The target was a polymer-forming cytoskeletal protein from Pseudomonas: MASYDIIDGVRVPGLTLTKNQVLHGTHRGSITVSGCSLVIRGTLQGSLSVENGGEVLIEGTQQGSTNVSGSSTVEISGKCQGSTNIGADSQVIIQPTGRLQGSMNNYGKLIIRGVFGGAYNGSGHTAVEGAGYIKEPRVENGVHYYEW

The starting design was a 93-residue minibinder: DDDDDDDLEKVLIFVTFFDKNGKFLYPVDLIVPVNVKSLEIDGEIVEFEPDDSIEEKIEKLKELAKKLLNEDIRFVIKDIFLGDKVYDIIVKK

In silico complex, binder last:
């Protein structure tokens, strides 16, 4: 099977960015950032993929999976909600104001200066720095509730 | 700007598939009205009743996630967003 987006019953193609951009409003659907930079000041409602040396700064809100590969970097100073998957040569940095809620699959590098919470898998490196911390979700009947 | 859908709350459902080793495979993104009557994900269907609570809907999505497991897909994560609330469901073989 391959990835797809269904928005109100309609299959839509993902958007691939190869030029530097700033997202101000709400974008619904997947975005791939390839070899360029994206600053999310608004809201992305969809999967975010960052590849080929891409660089993303999440100042607003990311709602969906975040997938980082190909020597790419994601910095989070806003809110990131959903599963996060970090490839071996890639990294995610949660800055002091940043919050990341959701399952983490880290095979690269995760730096926590803000707040991370969720199930954790992977053999990658995780460092808690400064005032950063990990906040466990409430788990009830196999469901993870993020009350923060 | 006066579309009736502006008053309907949306549910964001993000399904992430993983293999037996925990390797990420692909995501599926769904954005639907909160009153949606049925959903289909990779050929599996769940149906909701009009008066299902959020907890009942989450249980139905958990059961659907179990049906998505197979020999290649051992691990499924569903992230469910309703307003500011985030729910994760992790289903494994």
């Amino acid at each position: 099977m391959a990835s797809y987006d269904i928005i109100d019953g309609v299959r839509v193609p993902g958007l691939t960015l190869t030029k530097n951009q700033v997202l101000h409003g709400t974008h619904r659907g997947s975005i791939t950032v390839s070899g360029c930079s994206l600053v999310i000041r608004g809201t992305l409602q969809g999967s975010l993929s960052v590849e080929n040396g891409g660089e993303v700064l999440i100042e607003g809100t990311q709602q969906g999976s975040t997938n980082v590969s190909g020597s790419s970097t994601v910095e989070i100073s806003g809110k990131c909600q959903g599963s996060t998957n970090i490839g071996a040569d890639s990294q995610v940095i949660i800055q002091p104001t940043g919050r990341l809620q959701g399952s983490m699959n880290n095979y690269g590098k995760l730096i926590i200066r803000g707040v991370f919470g969720g199930a954790y898998n992977g053999s990658g490196h995780t460092a808690v720095e400064g005032a950063g911390y990990i906040k466990e979700p409430r788990v009830e009947n196999g469901v993870h509730y993020y009350e923060w | 700007d006066d579309d009736d859908d502006d008053d309907l709350e949306k549910v964001l459902i993000f399904v992430t598939f993983f293999d037996k080793n925990g390797k990420f495979l692909y995501p599926v993104d769904l954005i639907v009205p909160v009153n949606v009557k049925s959903l289909e994900i990779d050929g599996e269907i769940v149906e909701f009743e009009p008066d299902d609570s959020i907890e009942e809907k989450i249980e139905k999505l958990k059961e659907l996630a179990k049906k998505l497991l197979n020999e290649d897909i051992r691990f499924v994560i569903k992230d469910i967003f309703l307003g500011d609330k985030v729910y994760d469901i992790i289903v494994k073989k």

The site centred on target strands rich in glycine, serine, glutamine and asparagine. On one flank, binder strand 2 paired with the target's backbone from Tyr4 to Asp8; on the other, binder strand 6 paired with target His144 and Tyr146. All structures and outcomes described here were computed, and none was measured.

The first variant carried V86T in strand 6, where the binder's valine lay against target Gln81 and Tyr146. It was predicted to engage the target less tightly than the starting design. Threonine preserved the backbone pairing and packing with Tyr146 but lost Gln81, and binder Asp88 lost its hydrogen bond to the backbone of target Ser103. These uncompensated losses may explain the decline.

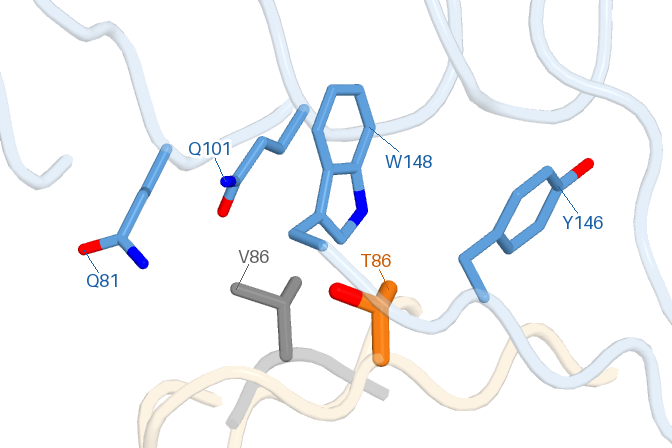
V86T, with the old side chain in gray, the new in orange, and target Gln81, Gln101 and Tyr146 in blue. Each close-up shows one of several predicted models, with close polar atoms joined by dashes; some don't hold up in repeat predictions, and the text doesn't count them.

I77Q, in strand 5, replaced an isoleucine that rested on target Ser83. It was likely a setback. Glutamine hydrogen-bonded to target Ser103 instead, while contacts with target Gln63, Gly82 and Asn141 lapsed elsewhere, apparently outweighing the new bond.

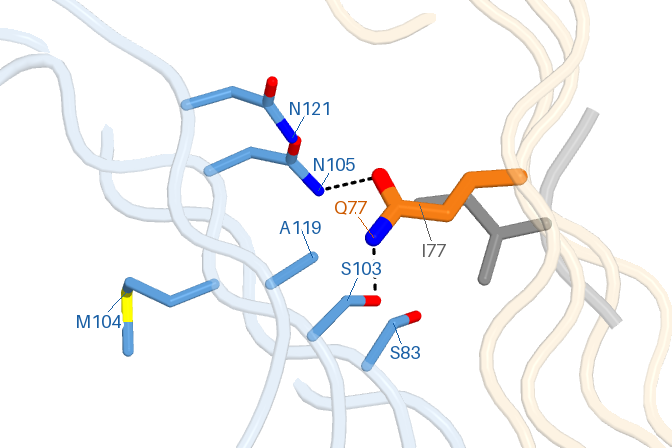
I77Q beside target Ser83, Ser103 and Asn105.

D88P altered a strand 6 aspartate that paired with the backbone of target His144 and hydrogen-bonded to target Tyr146 and the Ser103 backbone. The mutation was predicted to impair binding severely. No reliable bound arrangement emerged. Proline lacks both a carboxylate and the amide hydrogen used in strand pairing, and either loss could have mattered.

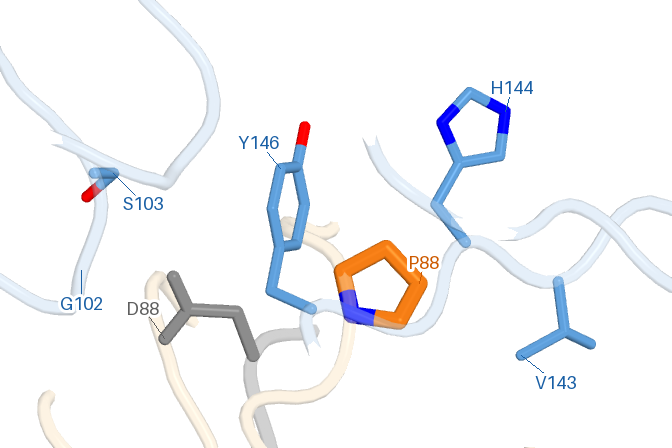
D88P with target Ser103, His144 and Tyr146.

In strand 5, D79Y exchanged an aspartate that touched target Gly82 and bonded to the backbone of target Ser83. Modelled binding was weaker than for the working design. Tyrosine found no lasting contact, suggesting that its ring could not replace a short polar group close to the target's main chain.

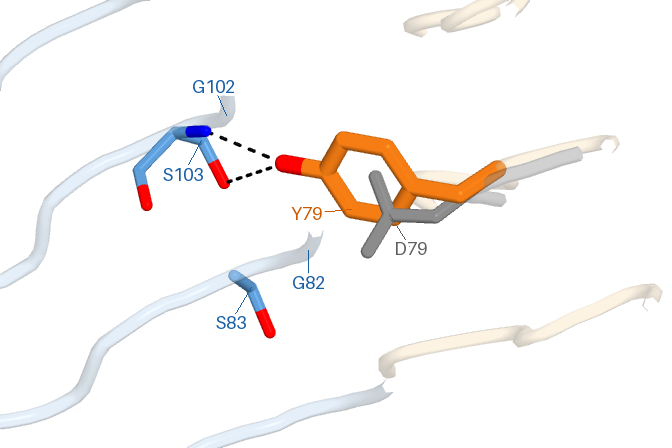
D79Y near target Gly82 and Ser83.

D29H fell in strand 2, where the aspartate paired with target Tyr4 and Ile6, bonded to the side chain and backbone of target Ser47, and sat near the like charge of target Asp5. It was likely a step backward. Histidine kept the pairing and bonded to Asp5, but gave up Ser47. Those serine bonds seemed worth more than relief from repulsion.

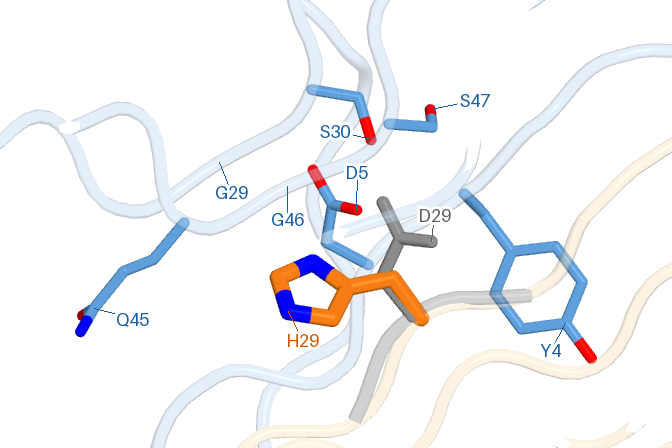
D29H among target Tyr4, Asp5 and Ser47.

F24I replaced a binder loop phenylalanine that leaned on target Asn67. It was expected to weaken binding greatly, and the variant could not be placed on the target with confidence. A flat ring may cover the asparagine amide better than a branched chain, although so modest a contact hardly explained the size of the effect.

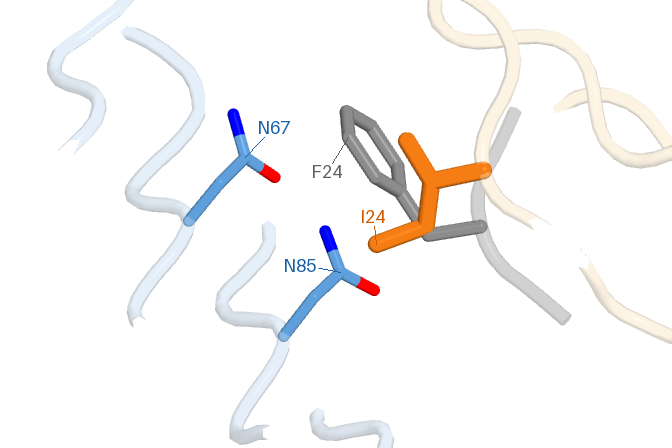
F24I with target Asn67 and Asn85.

F81I made the same exchange in strand 5, against target Gln63 and Gln81. This variant was predicted to engage the target more tightly and became the working design. Isoleucine touched the same glutamines, so the contacts offered no clear explanation; the smaller side chain may have fitted them more comfortably.

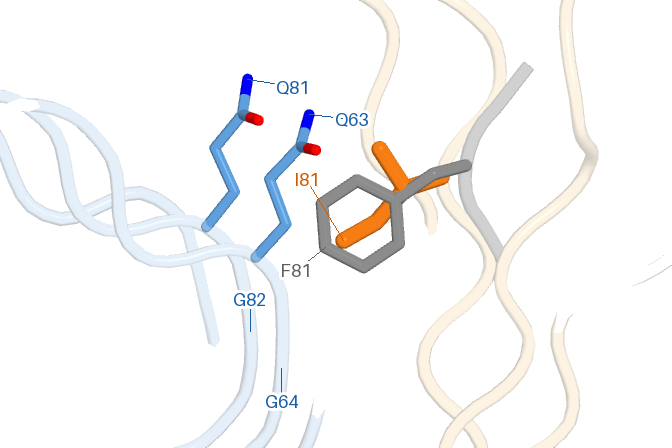
F81I beside target Gln63 and Gln81.

V86T was then tried on this new background, where the valine touched target Gln101 as well as Gln81 and Tyr146. It was likely a wash and was not kept. This time threonine hydrogen-bonded to both glutamines, perhaps repaying the cost of placing a hydroxyl in the interface as it had not before.

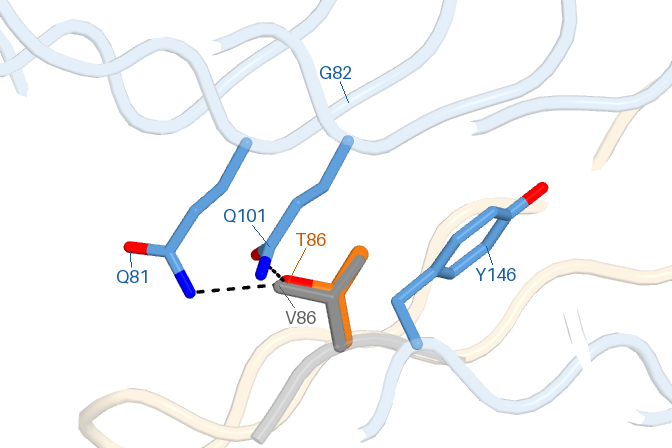
V86T with target Gln81, Gln101 and Tyr146.

F75R changed a strand 5 phenylalanine that had no persistent contact with the target. It was predicted to improve binding, and it joined F81I in the working design. Arginine hydrogen-bonded to target Asn105, its length and donor groups plausibly bringing an unused position into the interface.

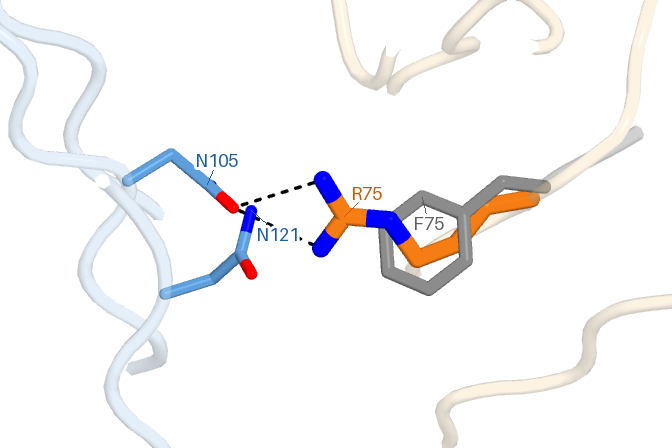
F75R near target Asn105 and Asn121.

In helix 1, K62R replaced a lysine bonded to the backbone of target Asn141. The variant was expected to bind about as tightly as the working design, which stayed unchanged. Arginine only grazed target Asn141 and Gly142, implying that the lysine's bond contributed little.

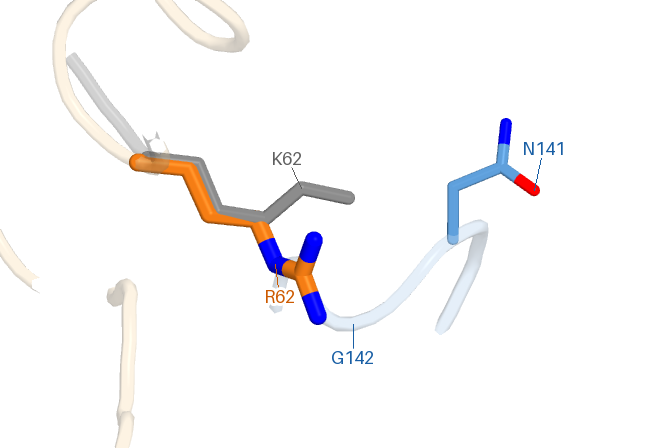
K62R beside target Asn141 and Gly142.

D84N neutralized a binder loop aspartate with no stable partner on the target. It was likely a major setback. Asparagine merely brushed target Tyr146, Glu147 and Trp148, while binder Asp88 lost a hydrogen bond to target His144 and binder Phe14 parted from target Gln45. The aspartate may have supported the loop leading into strand 6, but its own contacts did not explain the result.

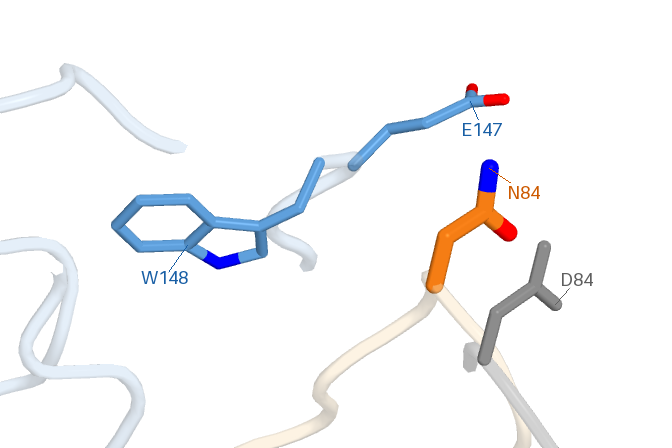
D84N with target Glu147 and Trp148.

I58V shortened a helix 1 side chain resting on target Val143. It made no appreciable difference to predicted binding and was not carried forward. Valine reached the same partner, so the extra carbon appeared dispensable.

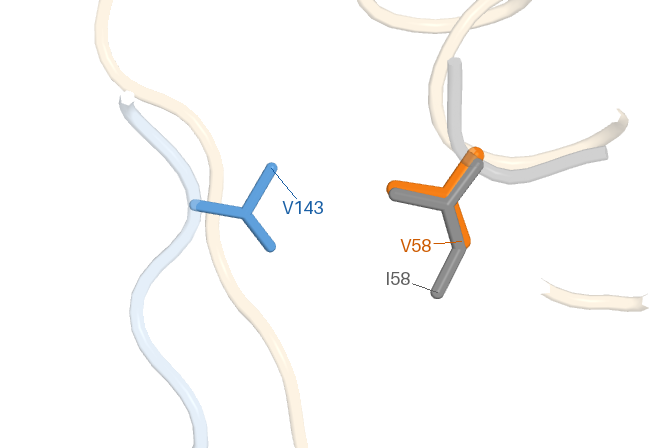
I58V next to target Val143.

D29E lengthened the strand 2 aspartate that held target Ser47 and paired with target Tyr4 and Ile6. Predicted binding was far weaker than for the working design. Glutamate retained a bond to the Ser47 backbone and reached target Ser65, but lost the bond to the Ser47 hydroxyl and its own strand pairing. Together with D29H, this suggested a need for aspartate's particular geometry, which charge alone could not meet.

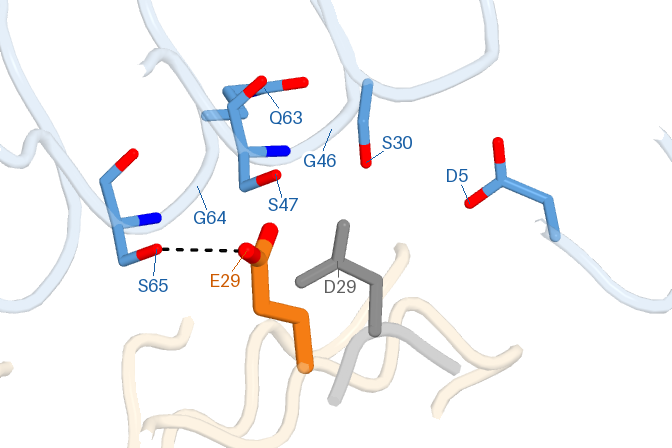
D29E among target Ser47, Gly64 and Ser65.

Y87G removed a strand 6 ring that lay against target Tyr145. It was likely a severe setback, leaving no dependable model of the complex. Glycine presumably sacrificed the aromatic packing and loosened a strand needed for pairing.

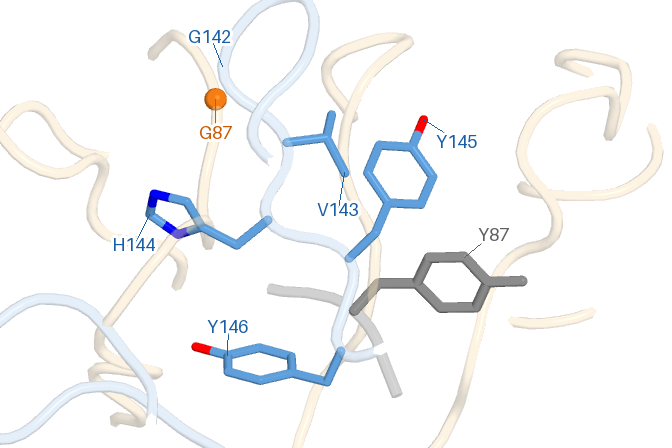
Y87G, laid onto the earlier design's pose, with target Val143, His144 and Tyr145.

D88R reversed the charge of the strand 6 aspartate, which by then bonded to target Ser103, His144 and Tyr146. It was expected to impair binding sharply. Arginine maintained the His144 backbone pairing and the Tyr146 bond, but lost the other His144 bond and those to Ser103. The serine appeared to need an acceptor, which arginine's side chain could not supply.

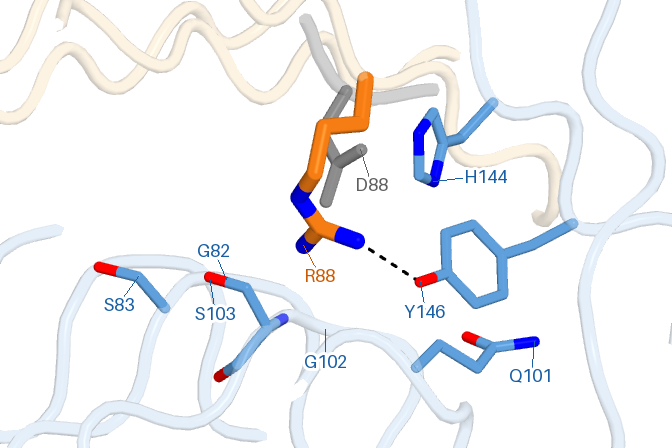
D88R beside target Ser103, His144 and Tyr146.

In strand 1, F14S removed a ring spread over target Gln45, Gly46, Gln63 and Gly64. The variant was computed to bind about as tightly as the working design and was set aside. Serine still touched Gly64 and bonded to target Ser47 and the Ser65 backbone, apparently trading packing for polar contacts of similar worth.

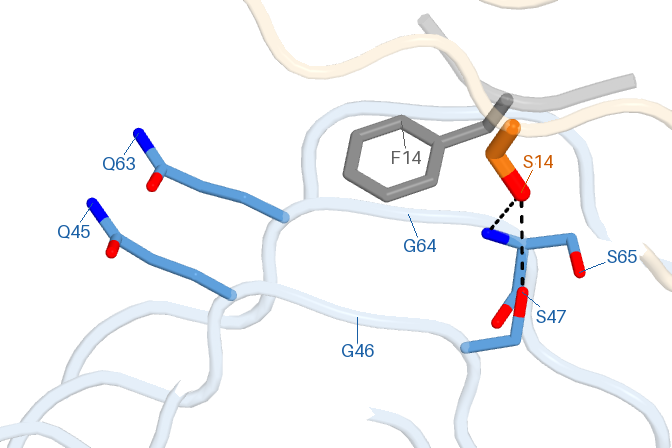
F14S with target Gln45, Ser47, Gly64 and Ser65.

D88E extended the strand 6 aspartate within its hydrogen-bond network with target Ser103, His144 and Tyr146. It was likely an improvement and entered the working design. Glutamate kept the Ser103 and Tyr146 bonds and the backbone pairing, gave up the other His144 contacts, and settled against target Gly102. Unlike proline or arginine, it preserved the carboxylate, and its longer reach may have seated that group better.

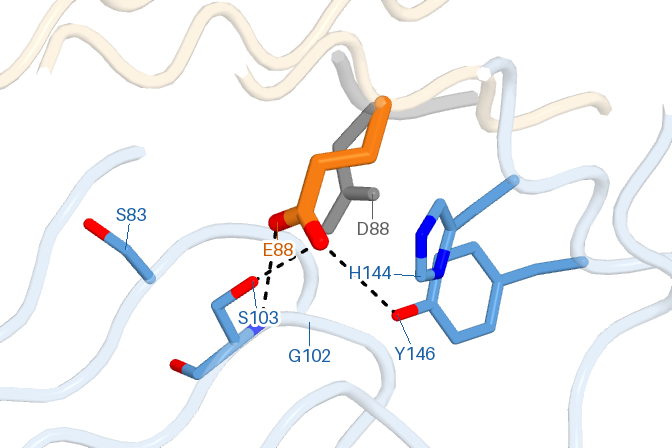
D88E among target Gly102, Ser103, His144 and Tyr146.

The best design overall carried F75R/F81I/D88E and was predicted to bind far better than the start, through a confidently modelled interface: DDDDDDDLEKVLIFVTFFDKNGKFLYPVDLIVPVNVKSLEIDGEIVEFEPDDSIEEKIEKLKELAKKLLNEDIRRVIKDIILGDKVYEIIVKK

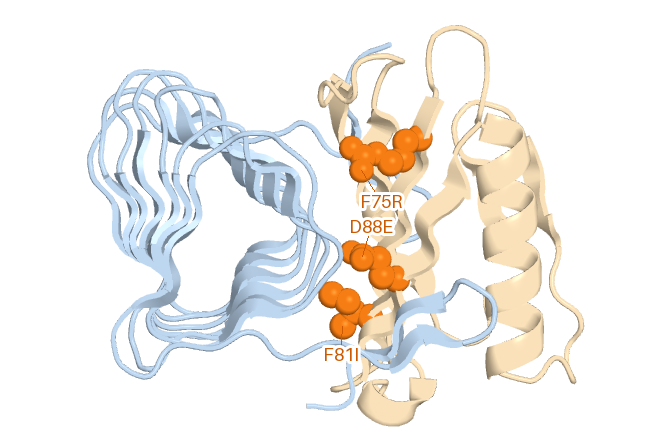
The final complex, with the target in pale blue, the binder in pale orange, and the side chains changed by F75R/F81I/D88E as orange spheres.

The predictions favored a binder that paired strands with both flanks of the site and matched side-chain length to the polar surface between them. On strand 2, that meant aspartate at position 29 for target Ser47, despite the nearby like charge. On strand 6, it meant an acid at 88, preferably glutamate, for target Ser103 and Tyr146, together with tyrosine at 87 and valine as the safer choice at 86. Strand 5 did best with arginine at 75 for target Asn105, aspartate at 79 for the target Ser83 backbone, and isoleucines at 77 and 81. In the binder's loops, Phe24 and Asp84 were worth preserving despite their sparse contacts, whereas binder positions 14, 58 and 62 tolerated the mutations tried.

The predictions disfavored glycine at binder position 87, proline or a positive charge at 88, and larger residues in place of binder Asp29 or Asp79. They also cautioned against counting a new hydrogen bond as a gain when it displaced established contacts.